Client: The target is a phage tail assembly protein from Chelatococcus: MTATPTFVGGQPRSQTVALEYPLELDGVRYDAVTVRRLTVAEVSAYAEALTAARDADQPAPRFPMFDVPDAVLDHLDDDDAEAVNKVALDFLPRRFRDAVA

The starting minibinder is: PSEDEVLAKIIEVAADYVEKVMKKASESSSSGEEVPPSELLFTILGGNSPKKLKKLLSNKNVREKLKKLFAKFRKKQ

The two are predicted to dock like this:
Amino acid sequence: MTATPTFVGGQPRSQTVALEYPLELDGVRYDAVTVRRLTVAEVSAYAEALTAARDADQPAPRFPMFDVPDAVLDHLDDDDAEAVNKVALDFLPRRFRDAVA
Amino acid sequence: PSEDEVLAKIIEVAADYVEKVMKKASESSSSGEEVPPSELLFTILGGNSPKKLKKLLSNKNVREKLKKLFAKFRKKQ
């Protein structure tokens, strides 16, 4: 059995945004979007995926901060998308924000 | 790779995508609102609707700020 570390205490690592206009995709109802902070391993995996997409002339993959499929995110009501994005901006890695400032 | 190297790679590749999008947006001319650099980068990579991204990049001041901001991260020697 392999143990994986878990986060304890501290500030919340996720926030759930209730959708004013819920969606359905493939028979699944989406009433909310949970936005979460990324671990070091997840940021590294994103860098690899982003590089691969560029090299394959494909659209940039979205930060994997969300618990719903991209199709749901792409079809959110405009006001719901704004609410989700405001939370997502707060949860971007700090080093990422500092580097671009 | 170190965390700093991973971050630099993400920014480098993001700059390539930004250049592509800005090339399409260069037809429009407008002056406008200040937008924080982190919000611009998130919009490009985090994905709002295409309409919001296109509208944001139609602003000349936004486009110039992005070019300046990402110029220092381009991997070119």

All structures and binding effects here are computed predictions, with no experimental measurements behind them.

What does K9R+L45F do to the binder?

Consultant: Binder K9 rests on target T51, near the like-charged R54, and binder L45 packs against target F63 and F96. The variant is expected to be a weaker binder. It has no reliable modelled pose, so neither mutation can be singled out, and the starting design remains the template.

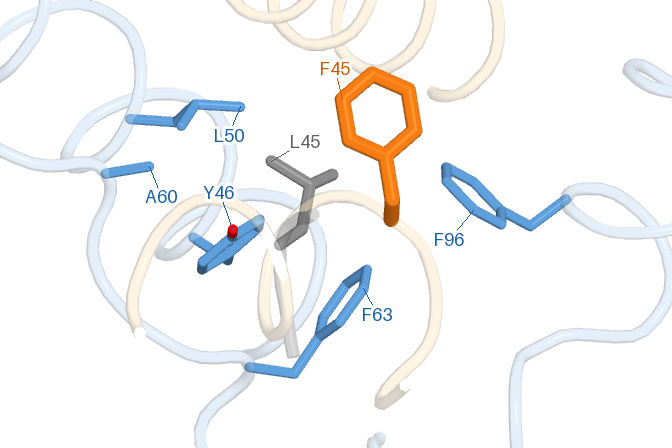
L45F near target Y46, F63 and F96, with the variant overlaid on the earlier pose; old side chains are gray, new ones orange and target residues blue. Only one of the repeated predictions is pictured each time, with dashes for its possible hydrogen bonds; a bond that most other predictions lack is treated as absent in the text.

Client: And Y17I+S26P+L45F?

Consultant: Y17 lies against target L50, R54, P59 and A60 and hydrogen-bonds to the backbone of R54 and Q58. Loop residue S26 has no stable contact, and L45 meets target F63 and F96. This combination is expected to be a stronger binder and becomes the template. I17 keeps only L50 and R54, P26 stays free, and F45 packs on F96 while forming a backbone hydrogen bond with F63. Better nonpolar fit may explain the gain, though no mutation is isolated.

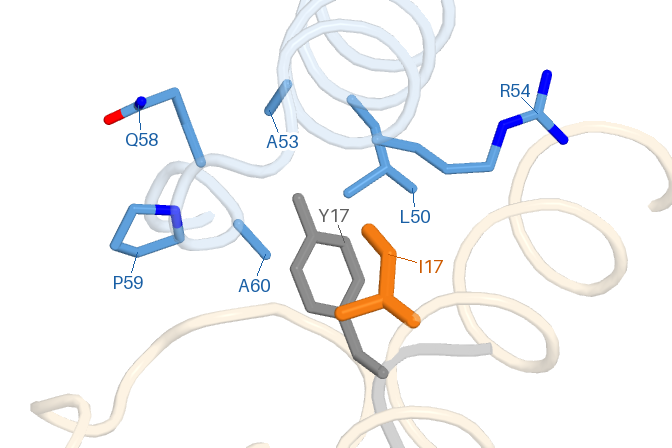
Y17I beside target L50, R54, P59 and A60.

Client: What about L40S+G47W+P50E?

Consultant: L40 contacts target V100, G47 grazes target R62, and P50 sits against target P59. A much weaker binder is expected, with no dependable pose. Lost nonpolar contacts or a bulky tryptophan in a glycine loop could each be responsible.

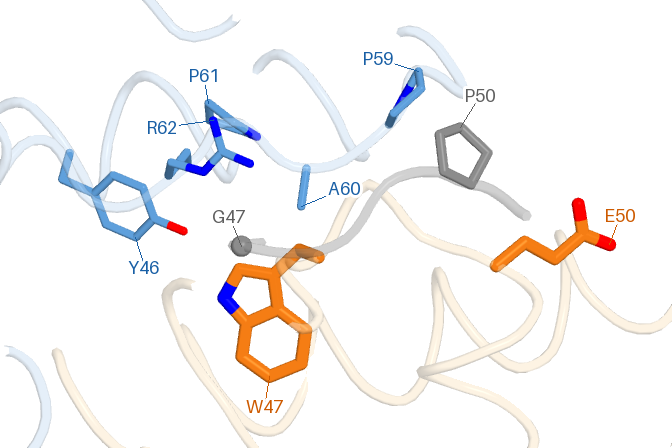
G47W+P50E near target P59 and R62, overlaid on the earlier pose.

Client: How does F73M fare?

Consultant: F73, in the binder's fourth helix, leans on target A99. The variant is expected to be a stronger binder, so M73 joins the template. It reaches target F96 as well as A99, and its backbone hydrogen-bonds to R95. Binder D4 and I11 also gain contacts with R95, although binder K20 loses its salt bridge to target D57. Flexible methionine probably settles into this patch more easily than a rigid ring.

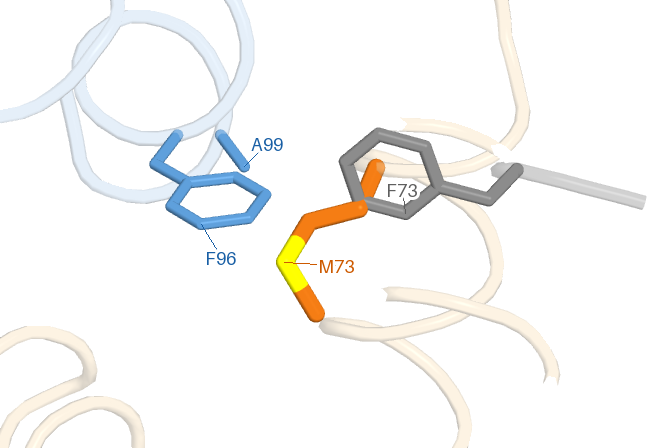
F73M by target F96 and A99, with the old binder overlaid on the new pose.

Client: What happens with V13H?

Consultant: V13, in the first helix, packs against target L50 and R54. With histidine, the design is expected to be a far weaker binder, and no trustworthy pose emerges. A larger, polar ring likely fits poorly where valine covers the target's leucine.

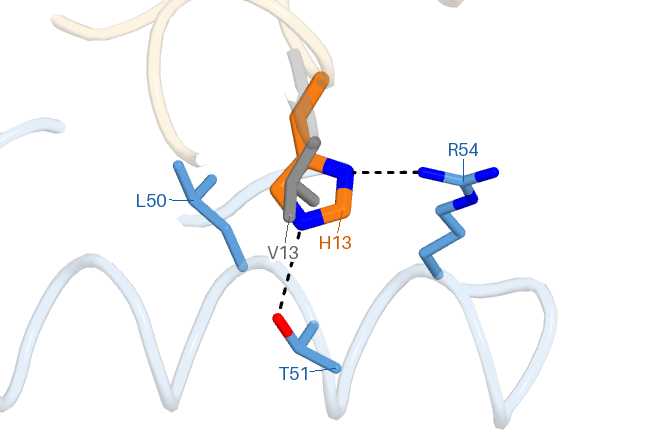
V13H among target L50, T51 and R54.

Client: And K72R?

Consultant: K72 touches target A99. The variant is expected to bind about as well as the template, which keeps lysine. R72 holds that contact and adds a hydrogen bond to A99's backbone, apparently worth little here.

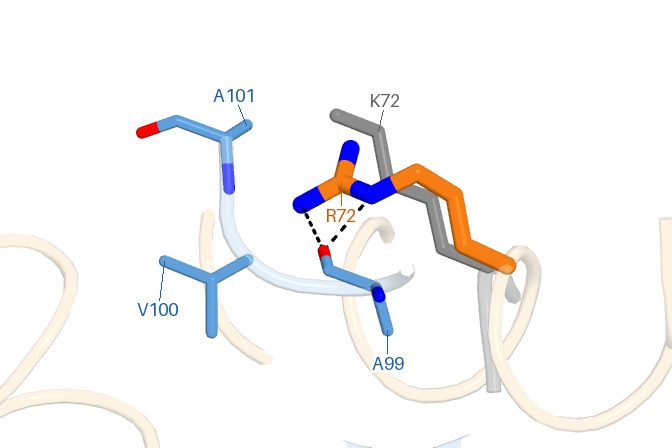
K72R next to target A99, V100 and A101.

Client: What does I17E do?

Consultant: I17 covers target L50 and R54. This one is expected to be a much weaker binder, and its pose is uncertain. Glutamate might seem a natural partner for R54, but placing charge against L50 probably costs more than any pairing returns.

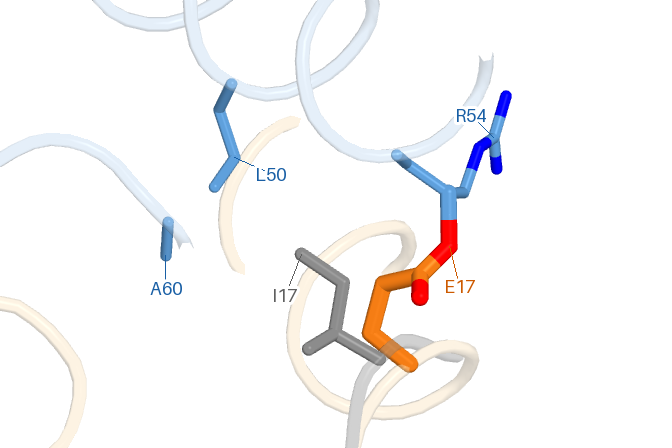
I17E near target L50, R54 and A60.

Client: How about K72L?

Consultant: The template's K72 still rests on target A99. Predicted binding is essentially unchanged, and lysine stays. L72 makes the same contact. Since lysine, arginine and leucine perform alike, positive charge seems unnecessary at this position.

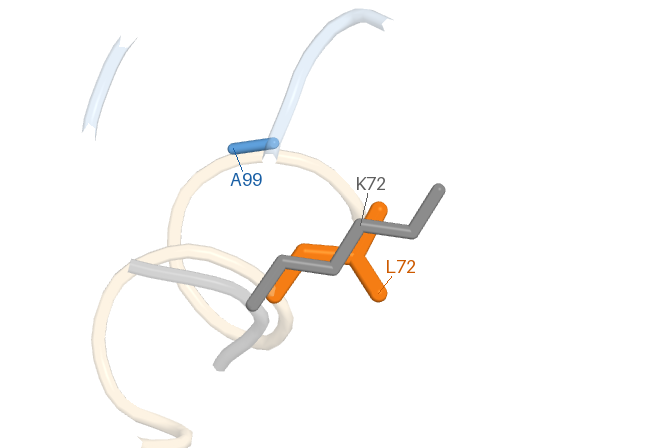
K72L beside target A99.

Client: What comes of K20R+K24R?

Consultant: K20 only brushes target R54 and D57, while K24 has no lasting contact. The pair is expected to make a stronger binder and is carried forward. Both arginines form salt bridges with D57, and R20 hydrogen-bonds to R54's backbone. Binder K9 also no longer sits close to the like-charged R54. Arginine's reach and broad charged tip plausibly suit this acidic loop residue, but the two mutations share the credit.

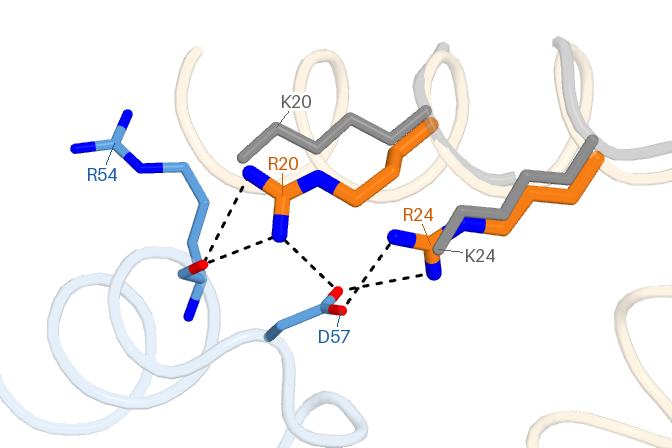
K20R+K24R with target R54 and D57.

Client: And D4E?

Consultant: D4 holds target R95 through a salt bridge and a backbone hydrogen bond. The variant is expected to be a comparable binder, so the template stands. E4 keeps the salt bridge without the hydrogen bond, suggesting that either acid can serve.

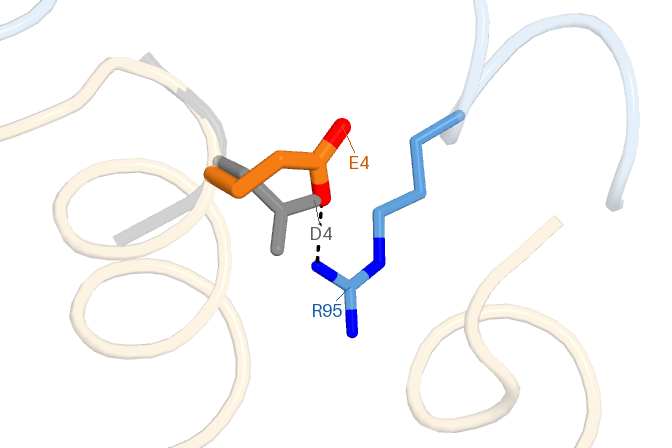
D4E alongside target R95.

Client: What about E3K+F42Y+F45M?

Consultant: E3 skims target V40 and P93, and F42 packs against target N85, A88 and L89. F45 contacts target Y46 and F96, with its backbone bonded to F63. Together these mutations are expected to give a far weaker binder. K3 makes no stable contact, Y42 adds target F66, and M45 keeps the F63 bond, packs on L92 and F96, and makes a backbone hydrogen bond to Y46. Elsewhere, binder D4 and I11 lose contacts with R95, and binder G46 loses its bond to target R62. Those losses may matter, but the responsible mutation is unclear.

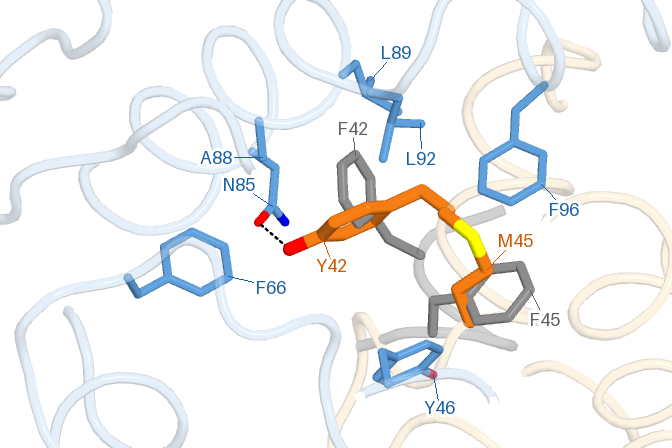
F42Y+F45M amid target Y46, F66, L89, L92 and F96.

Client: How does I17F compare?

Consultant: I17 sits on target L50 and R54. Phenylalanine is expected to yield a weaker binder. It adds target A53 and A60, yet binder P50 leaves target P59, and binder K9 again approaches R54. The ring may nudge the binder out of position. Taken with the tyrosine and glutamate results, this suggests a preference for a compact nonpolar side chain.

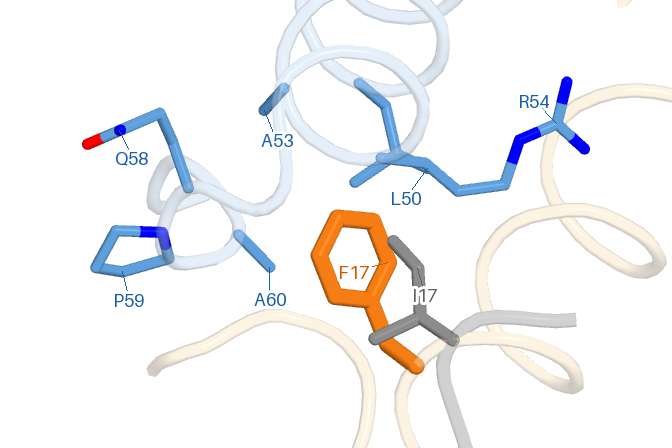
I17F against target L50, A53, R54 and A60.

Client: And L7F?

Consultant: L7 nestles against target P93, R95 and F96. The variant is expected to be a weaker binder. F7 loses P93, while binder D4 and I11 lose contacts with R95 and binder P37 leaves target V100. The ring is probably too bulky to preserve the surrounding fit.

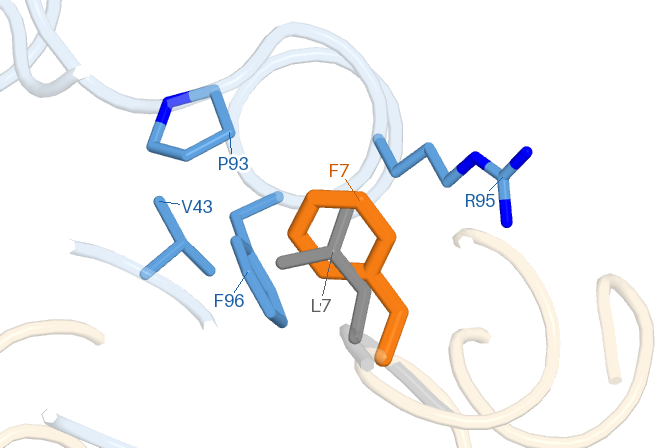
L7F among target V43, P93, R95 and F96.

Client: What does N48G change?

Consultant: Loop residue N48 makes only glancing contact with target P59. A stronger binder is expected, and G48 enters the template. Glycine has no steady target contact, and the only gain is binder R20 packing on D57. The contacts hardly explain the result, though glycine may ease the turn.

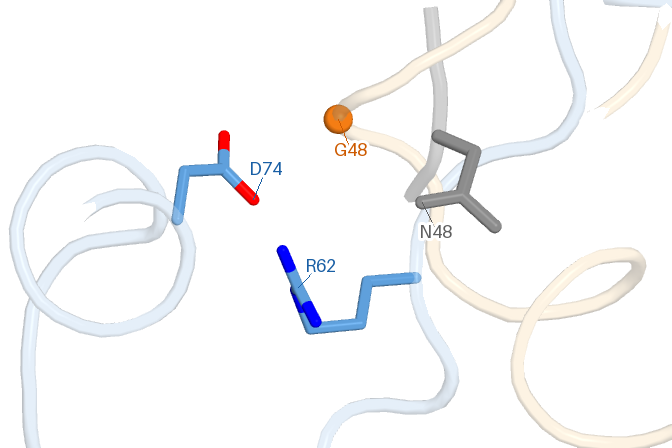
N48G near target R62 and D74, with the old binder overlaid on the new pose.

Client: What about I11F+S38V+K72T?

Consultant: I11 contacts target R95 and F96, S38 meets target L89, and K72 touches target A99. This variant is expected to be a much weaker binder. F11 keeps only F96, V38 adds V100, and T72 loses A99. Binder V6, L41 and L69 also lose target S44, L92 and A99, respectively. The packing seems broadly disturbed, with no single mutation clearly at fault.

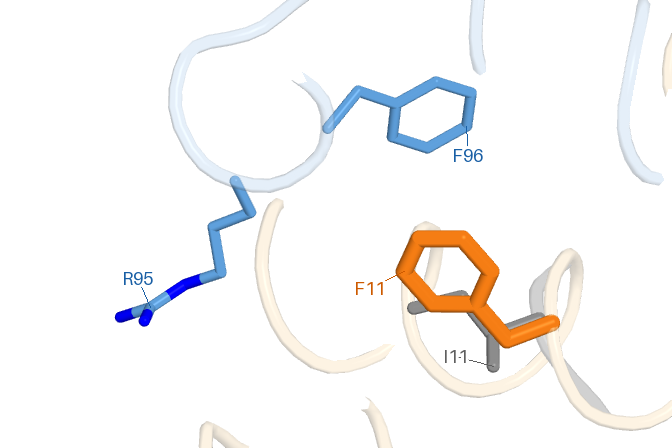
I11F beside target R95 and F96.

Client: And K9R alone?

Consultant: K9 now just grazes target T51. The variant is expected to be an equivalent binder, so the template is retained. R9 has no persistent contact, which suggests this position contributes little in the present design.

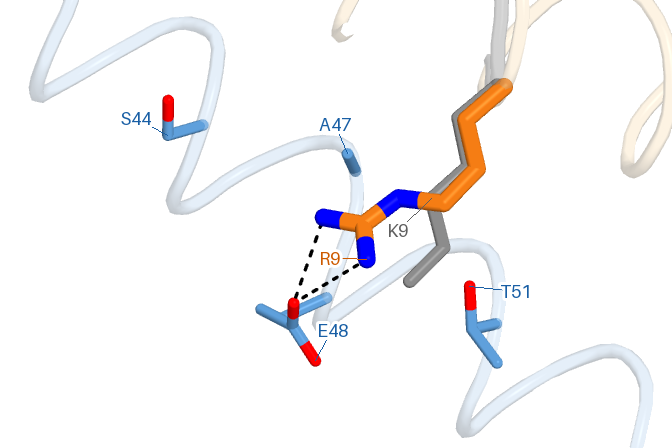
K9R near target S44, A47, E48 and T51.

Client: Which design comes out best?

Consultant: The template carrying Y17I+S26P+L45F+F73M+K20R+K24R+N48G. It is expected to be a far stronger binder than the starting design, and its interface is modelled with confidence.

Its sequence is: PSEDEVLAKIIEVAADIVERVMKRAPESSSSGEEVPPSELLFTIFGGGSPKKLKKLLSNKNVREKLKKLFAKMRKKQ

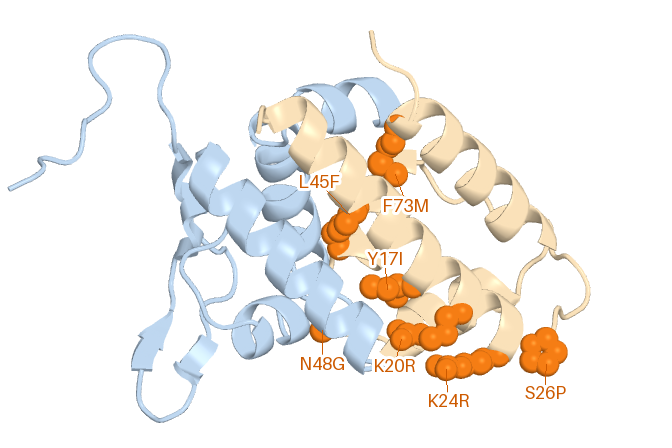
The final complex, with the target pale blue, the binder pale orange and side chains that differ from the start as orange spheres.

Client: So what does this target want from a binder?

Consultant: The predictions favor a nonpolar core flanked by matched charges. Along the binder's first helix, aliphatic L7 and I11 cover target R95 and F96, while I10, V13 and I17 gather around target L50. From the second helix, L41 and F42 meet target L92, and F45 packs on target Y46 and F96, although these residues' individual contributions are unresolved. Flexible M73 suits target F96 and A99, and glycine is preferred to asparagine at binder position 48.

At the edges, the predictions favor an acid at binder position 4 for target R95 and arginines at 20 and 24 for target D57. Binder position 9 tolerates lysine or arginine, and 72 also accepts leucine. They argue against phenylalanine at 7 or 17, histidine at 13 and glutamate at 17. Extra contacts alone do not ensure stronger predicted binding, particularly when neighboring residues lose theirs.